Engineer: A lone tyrosine stands out in the mostly helical site on our target, shikimate kinase from Latilactobacillus.

The target sequence is: MQLILIGFMGSGKTTIARKVAHHFKSEWIDLDKYIMREQQMTINEIFAIKGQSAFRQMEFEALAKLVQEDVVIATGGGVVDDAQTRYLLEQSGIPIFYLNGSYEAHWRRVSRNDRRPLVNQLGHDGLRELYHERRPKYYRLADYTIFFQHKTPNMMLTEIEGQLPRIQKKLAKRHA

The starting nanobody, numbered sequentially, is: EVQLVESGGGLVQAGGSLRLSCVASGINSNLKFAAWYRQPPGNERDWVATIVGSRTAYADSVKGRFTVSRDNAKNTLYLQMNSLEPEDTATYYCWDQYRKIWGQGTLVTVSS

Predicted complex (target, then binder):
């Protein structure tokens, strides 16, 4: 199957991608890990050595290949920053689910589980600003928004499964 | 309803060049999100290049040698292949991501 998860950091995209793929007996990919494996570099090394613009191009190139594969994709939080990558995803014909929560819910998950460089670089206030900048881009791109607060991963999977037939029918009509 | 027809394949010497074309026909046959794939003899179909909007992406094995382009007036996708190697021998297919359709393919044979 083909399905794309978008959302701010701390939304659980990788966990949900894995559960969706297992349920539908499909493969799944974390886009950031895919890029790191292809480049033989960490995300931090890519930014330091090649720059942020190079990383956005790597995201675009990886997605150009992967949207043609039978795979569930958990994207990085920043894929929505590049207009051409948004256009690629919009025109892909693949269902896009936005995993959304309040900024505070995202911050709680990030601060507990994560030593991400962006957290250290921006701090709490900088991350809040980035959240609000990106949120409308996720919302406009997504075919369906799932609010993750007070839901288990199984509840989110059930919601995705319930929405898929309607979304797939709508995408087929648009791209016909 | 929309059909893709590749052409321009043939036999070429190593180091040579070839230009493939993919013409889209039918109602509303715009090639907005399109790609080239290739299937070497006895192997699986591999991604070669993609054009979407104004941006292109290439497989590492063809970067710097191949160029994908589009002529919107002719609804035609092109693949310019330079510095061809025997490993480029394959059937080349046009793919429309937006409509999820394949062309019939055109054979490219690169001799040493």
């Amino acid at each position: 199957m083909q399905l794309i998860l978008i959302g701010f950091m701390g939304s659980g995209k990788t966990t949900i991608a894995r559960k969706v793929a297992h349920h539908f007996k499909s493969e799944w990919i974390d886009l950031d890990k895919y890029i790191m494996r292809e480049q033989q570099m960490t995300i931090n090394e890519i930014f330091a050595i090649k720059g942020q613009s190079a990383f956005r191009q790597m995201e675009f190139e990886a997605l150009a290949k992967l949207v043609q594969e039978d795979v569930v994709i958990a994207t990085g939080g920043g894929v929505v920053d590049d207009a051409q990558t948004r256009y690629l995803l919009e025109q892909s014909g693949i269902p896009i689910f936005y995993l959304n929560g309040s900024y505070e819910a995202h911050w709680r998950r990030v601060s507990r589980n994560d030593r991400r460089p962006l957290v250290n670089q921006l701090g709490h206030d900088g991350l809040r600003e980035l959240y609000h900048e990106r949120r409308p881009k996720y919302y406009r791109l997504a075919d369906y928004t799932i609010f993750f607060q007070h839901k288990t991963p199984n509840m989110m999977l059930t919601e995705i499964e319930g929405q898929l037939p309607r979304i797939q029918k709508k995408l087929a009509k648009r791209h016909a | 309803e929309v059909q893709l027809v590749e052409s321009g394949g043939g036999l070429v010497q190593a180091g040579g060049s070839l230009r493939l074309s993919c013409v889209a026909s039918g109602i509303n046959s715009n090639l907005k999100f399109a790609a080239w794939y290739r299937q070497p003899p006895g192997n699986e179909r591999d991604w070669v290049a993609t054009i979407v909007g104004s941006r292109t992406a290439y497989a590492d094995s063809v970067k710097g040698r191949f160029t994908v382009s589009r002529d919107n007036a002719k609804n035609t996708l092109y693949l310019q292949m330079n510095s061809l190697e025997p490993e480029d021998t394959a059937t080349y297919y046009c793919w429309d991501q937006y409509r999820k359709i394949w062309g019939q393919g055109t054979l490219v044979t690169v001799s040493s």

How do they meet?

Analyst: That tyrosine, Tyr87, lies against the nanobody's CDR2, as does the target's Phe60. CDR3 reaches the target's Val67, Ser92 and His175. All structures and binding outcomes here are computed, with no experiment behind them.

Engineer: What does K32F in CDR1 do?

Analyst: Predicted binding is reduced. Lys32 only grazes the target's Tyr87. Phenylalanine packs against it, but the nanobody shifts, and its Phe33 loses the target's Val67 and Ser92.

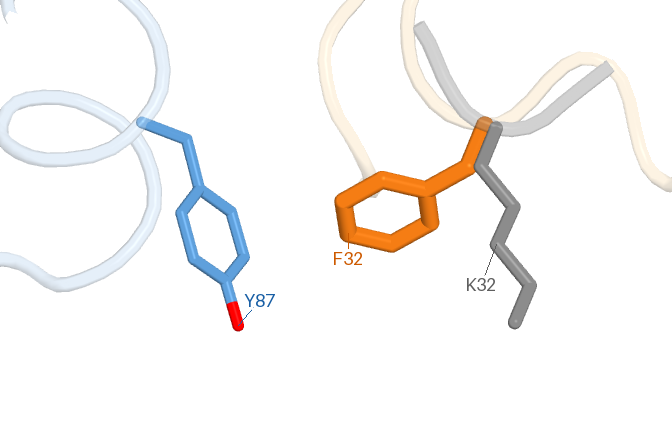
K32F beside Tyr87, with the old side chain gray, the new one orange and target residues blue. In every panel, a dashed line is a polar contact in that particular model; only those that persist from model to model count as bonds in the text.

Engineer: And T50F in CDR2?

Analyst: The calculation strongly disfavors it. Thr50 rests on the target's Ala64, whereas the mutant finds no reliable pose. The ring is probably too bulky.

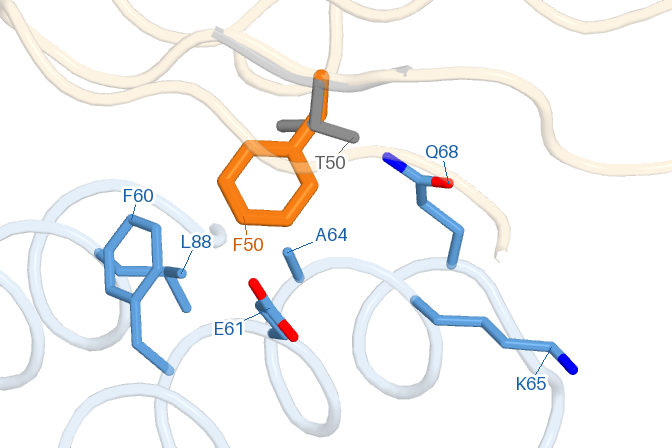
T50F near the target's Ala64 and Gln68.

Engineer: What about A57R/Q97M/Y98I, spanning CDR2 and CDR3?

Analyst: The modelled interface deteriorates badly. Ala57 originally packs on the target's Phe60 and Glu61, while Gln97 and Tyr98 hydrogen-bond to target backbone. No dependable pose remains, and the edits' effects cannot be separated.

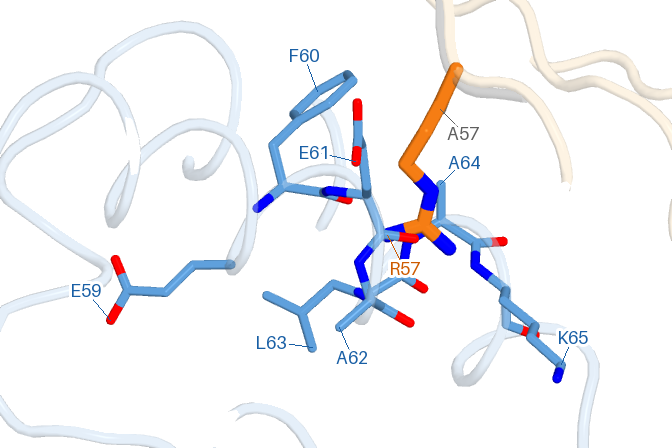
A57R near the target's Phe60 and Glu61.

Engineer: V52R, in CDR2?

Analyst: It is predicted to destabilize the complex severely. Valine sits among the target's Phe60, Tyr87 and Leu88. A long, charged arginine presumably suits that greasy patch poorly, and the pose becomes uncertain.

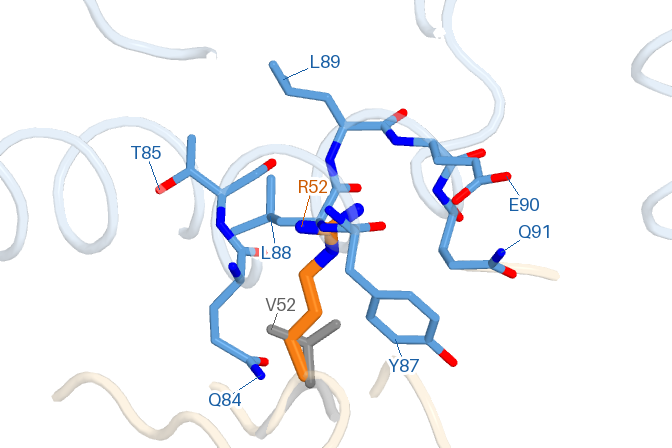
V52R near the target's Tyr87 and Leu88.

Engineer: How does Q97K fare?

Analyst: Predicted binding is improved, making this the current lead. Like glutamine, lysine hydrogen-bonds to the backbone of the target's Val67 and Ser92, and it also bonds to Gln2. Its positive amine plausibly suits those oxygens. The nanobody's Trp95 gains a hydrogen bond to the target's Gln68.

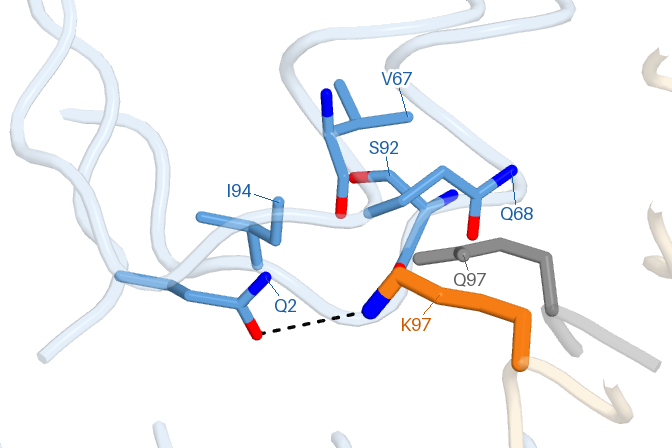
Q97K with the target's Gln2, Val67 and Ser92.

Engineer: Could A57R work alone?

Analyst: It is predicted to weaken binding sharply. Alanine fits against the target's Phe60 and Glu61, but arginine yields no credible pose despite the nearby acid, suggesting a shortage of room.

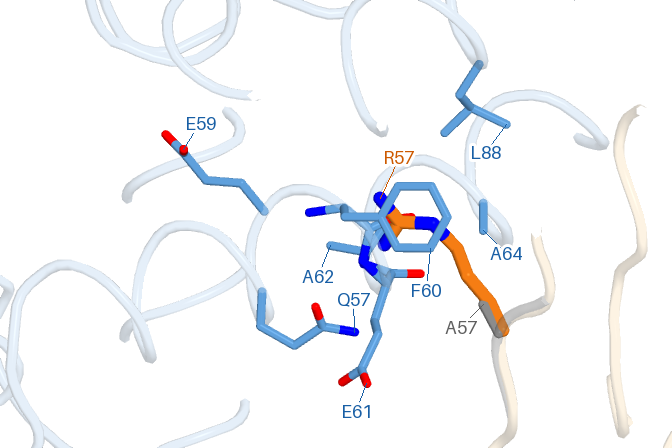
A57R beside the target's Phe60 and Glu61.

Engineer: And K100R in CDR3?

Analyst: It is heavily disfavored by the calculation. Lys100 merely brushes the target's Gln2, yet arginine leaves the pose unresolved. So faint a contact doesn't explain that.

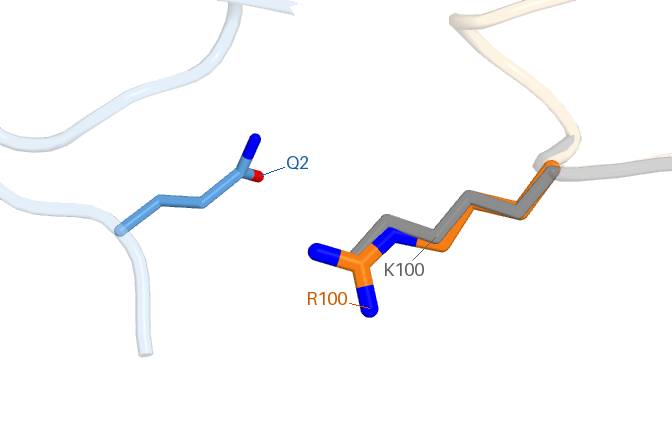
K100R near the target's Gln2.

Engineer: What of F33N/A35L/A57Y, across CDR1 and CDR2?

Analyst: Predicted binding is greatly reduced, with no trustworthy pose. The mutant removes Phe33's ring from the target's Val67, Leu88, Gln91 and Ser92, and enlarges alanines beside the target's Gln68 and Phe60. Lost packing or crowding could be responsible.

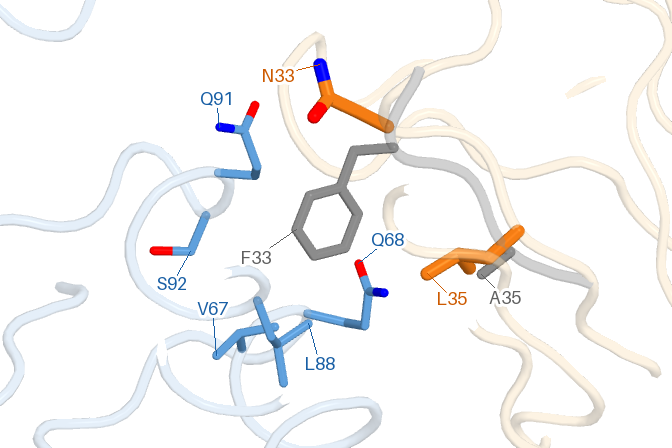
F33N and A35L near the target's Val67, Gln68 and Leu88.

Engineer: A57M, then?

Analyst: The modelled interface deteriorates drastically. Alanine's packing on the target's Phe60 and Glu61 gives way to an uncertain pose. Methionine is uncharged, so size is the likelier problem it shares with arginine.

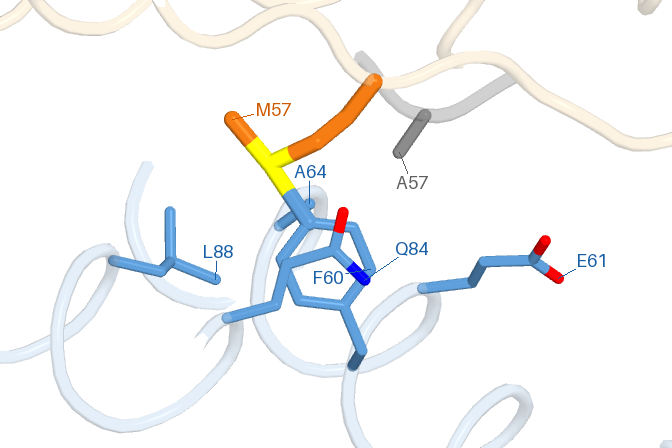
A57M with the target's Phe60 and Glu61.

Engineer: Does K32F behave differently alongside Lys97?

Analyst: Here it is predicted to weaken binding greatly. Lys32 has no steady partner in the current lead. Phenylalanine again reaches the target's Tyr87, the pose again shifts, and the nanobody's Phe33 loses the target's Ser92.

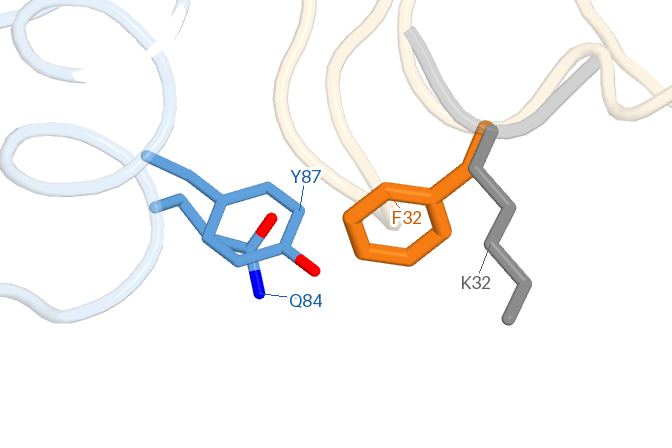
K32F near the target's Gln84 and Tyr87.

Engineer: What about K97L?

Analyst: The calculation disfavors it strongly, giving no settled pose. Leucine cannot make lysine's hydrogen bonds to the target's Gln2 and the backbone of Val67 and Ser92, which probably anchor CDR3.

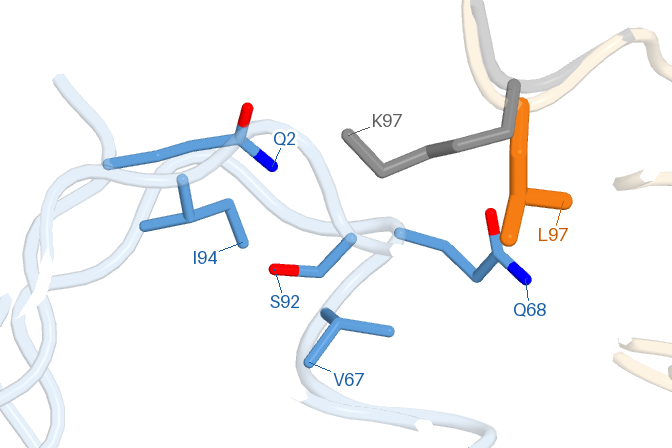
K97L near the target's Gln2, Val67 and Ser92.

Engineer: And Y98D?

Analyst: Predicted binding is much reduced. In the current lead, Tyr98 packs on and hydrogen-bonds to the target's Gln91 and His175. Aspartate trades all that for a hydrogen bond to the target's Tyr87, apparently a poor exchange.

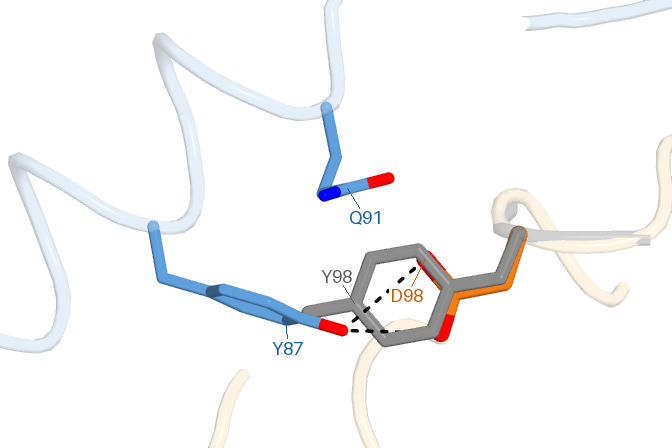
Y98D with the target's Tyr87 and Gln91.

Engineer: What does S54D in CDR2 do?

Analyst: The modelled interface improves substantially, so this becomes the current lead, retaining Lys97. Neither serine nor aspartate touches the target steadily, leaving the cause unclear. Elsewhere, Lys32 gains a hydrogen bond to the target's Gln91, and Lys97 packs on the target's Val67 and Ser92 instead of Gln68.

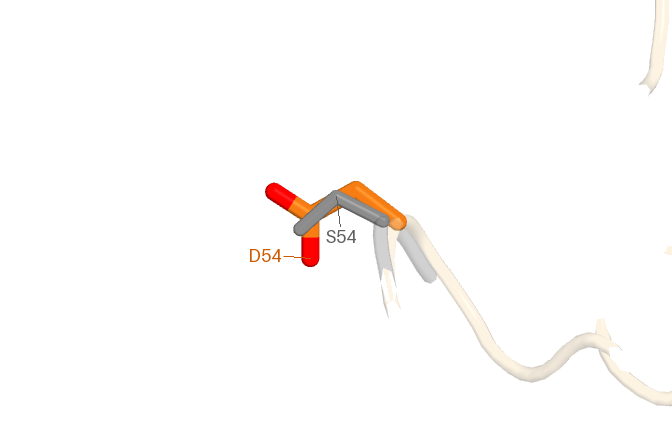
S54D, with no target residue close enough to draw.

Engineer: How about Y98N?

Analyst: It is predicted to destabilize the complex. Asparagine only skims the target's Gln91 and His175, where tyrosine packs and hydrogen-bonds. Like aspartate, it seems too short to replace the ring.

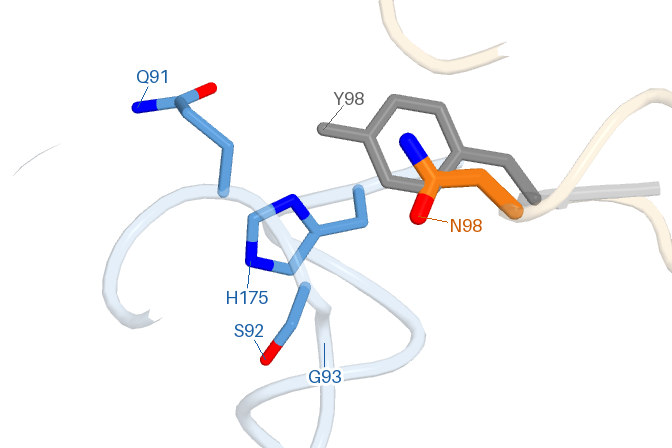
Y98N with the target's Gln91 and His175.

Engineer: And G53P/T56I/Y98Q?

Analyst: Predicted binding is reduced severely, and the pose is undefined. In CDR2, Gly53 and Thr56 only lightly touch the target's Tyr87 and Phe60, respectively. Losing Tyr98's ring may contribute, but so may proline's rigidity or isoleucine's bulk.

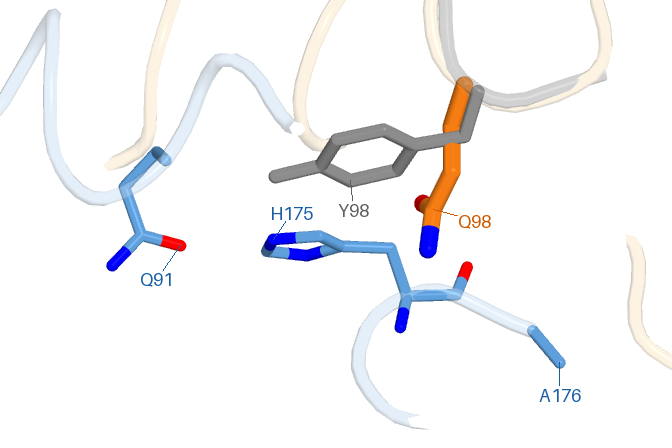
Y98Q near the target's Gln91 and His175.

Engineer: What happens with T50V?

Analyst: It is predicted to weaken binding considerably. In the current lead, Thr50 hydrogen-bonds to the target's Gln68 and Ala64 backbone. Valine has a similar shape but no hydroxyl, and makes only glancing contact. With T50F, this suggests that both size and polarity matter.

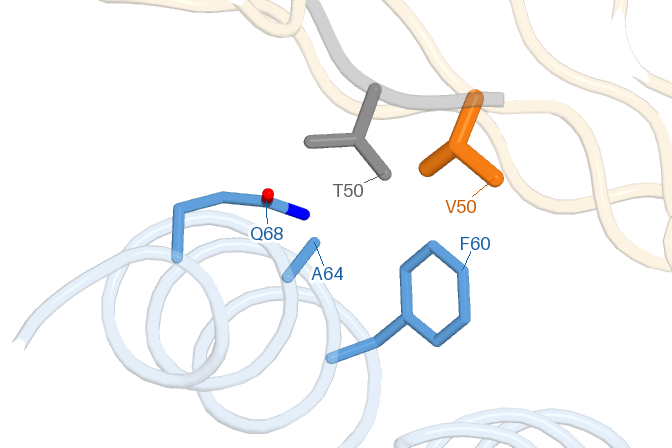
T50V with the target's Ala64 and Gln68.

Engineer: What about K32F/R55L/R99K, with an edit in each CDR?

Analyst: The calculation favors it, and it becomes the current lead. Phe32 packs on the target's Gln91, replacing lysine's hydrogen bond. Leu55 keeps arginine's packing on the target's Gln84 and Tyr87 and adds Phe60, plausibly suiting those rings. Position 99 stays marginal, near the target's Ala176. No edit can take individual credit, and K32F alone is disfavored in earlier backgrounds.

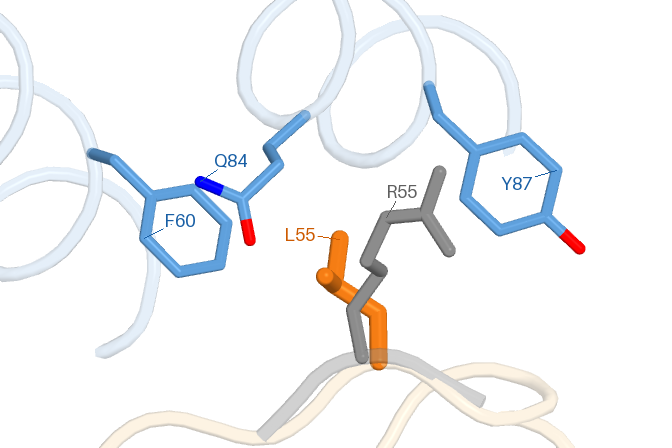
R55L with the target's Phe60, Gln84 and Tyr87.

Engineer: And G53D?

Analyst: Predicted binding is essentially unchanged, so the current lead stays. Glycine hardly touches the target's Tyr87, while aspartate packs on it and forms a hydrogen bond. The cost of drawing a charge out of water may offset that gain.

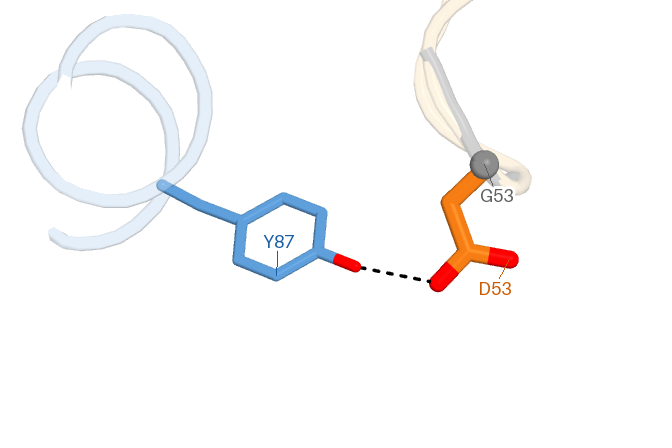
G53D with the target's Tyr87.

Engineer: Which design is best overall?

Analyst: The one carrying K32F/S54D/R55L/Q97K/R99K. Its modelled interface is confident and much improved over the start.

Its sequence is: EVQLVESGGGLVQAGGSLRLSCVASGINSNLFFAAWYRQPPGNERDWVATIVGDLTAYADSVKGRFTVSRDNAKNTLYLQMNSLEPEDTATYYCWDKYKKIWGQGTLVTVSS

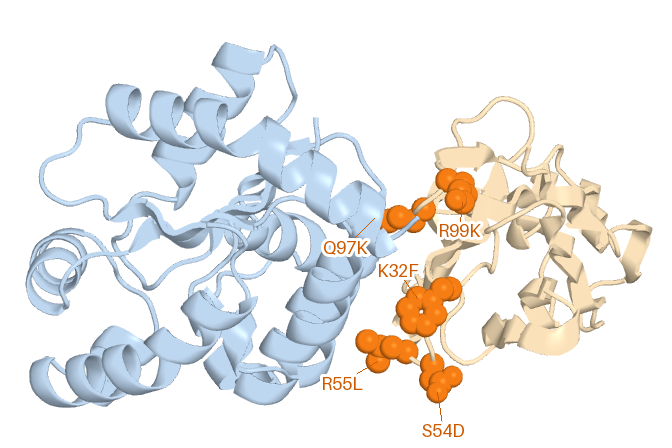
The final complex, with the target pale blue, the nanobody pale orange and the changed side chains as orange spheres.

Engineer: So what does this target want from a binder?

Analyst: The predictions favor nonpolar packing flanked by well-placed hydrogen bonds. The nanobody's Phe33 covers the target's Val67 and Leu88, and Leu55 meets its Phe60 and Tyr87, though neither is assessed by a single edit. Position 97 favors lysine, donating to the target's Val67 and Ser92 backbone. Position 98 favors tyrosine against the target's Gln91 and His175, and position 50 a small side chain with a hydroxyl for the target's Ala64 and Gln68. Aspartate at 54 is favored without direct contact.

The predictions argue against bulk at 50 or 57, arginine at 52 or 100, leucine at 97, and short polar replacements at 98. They also caution against chasing a new contact with the target's Tyr87 at the expense of existing ones.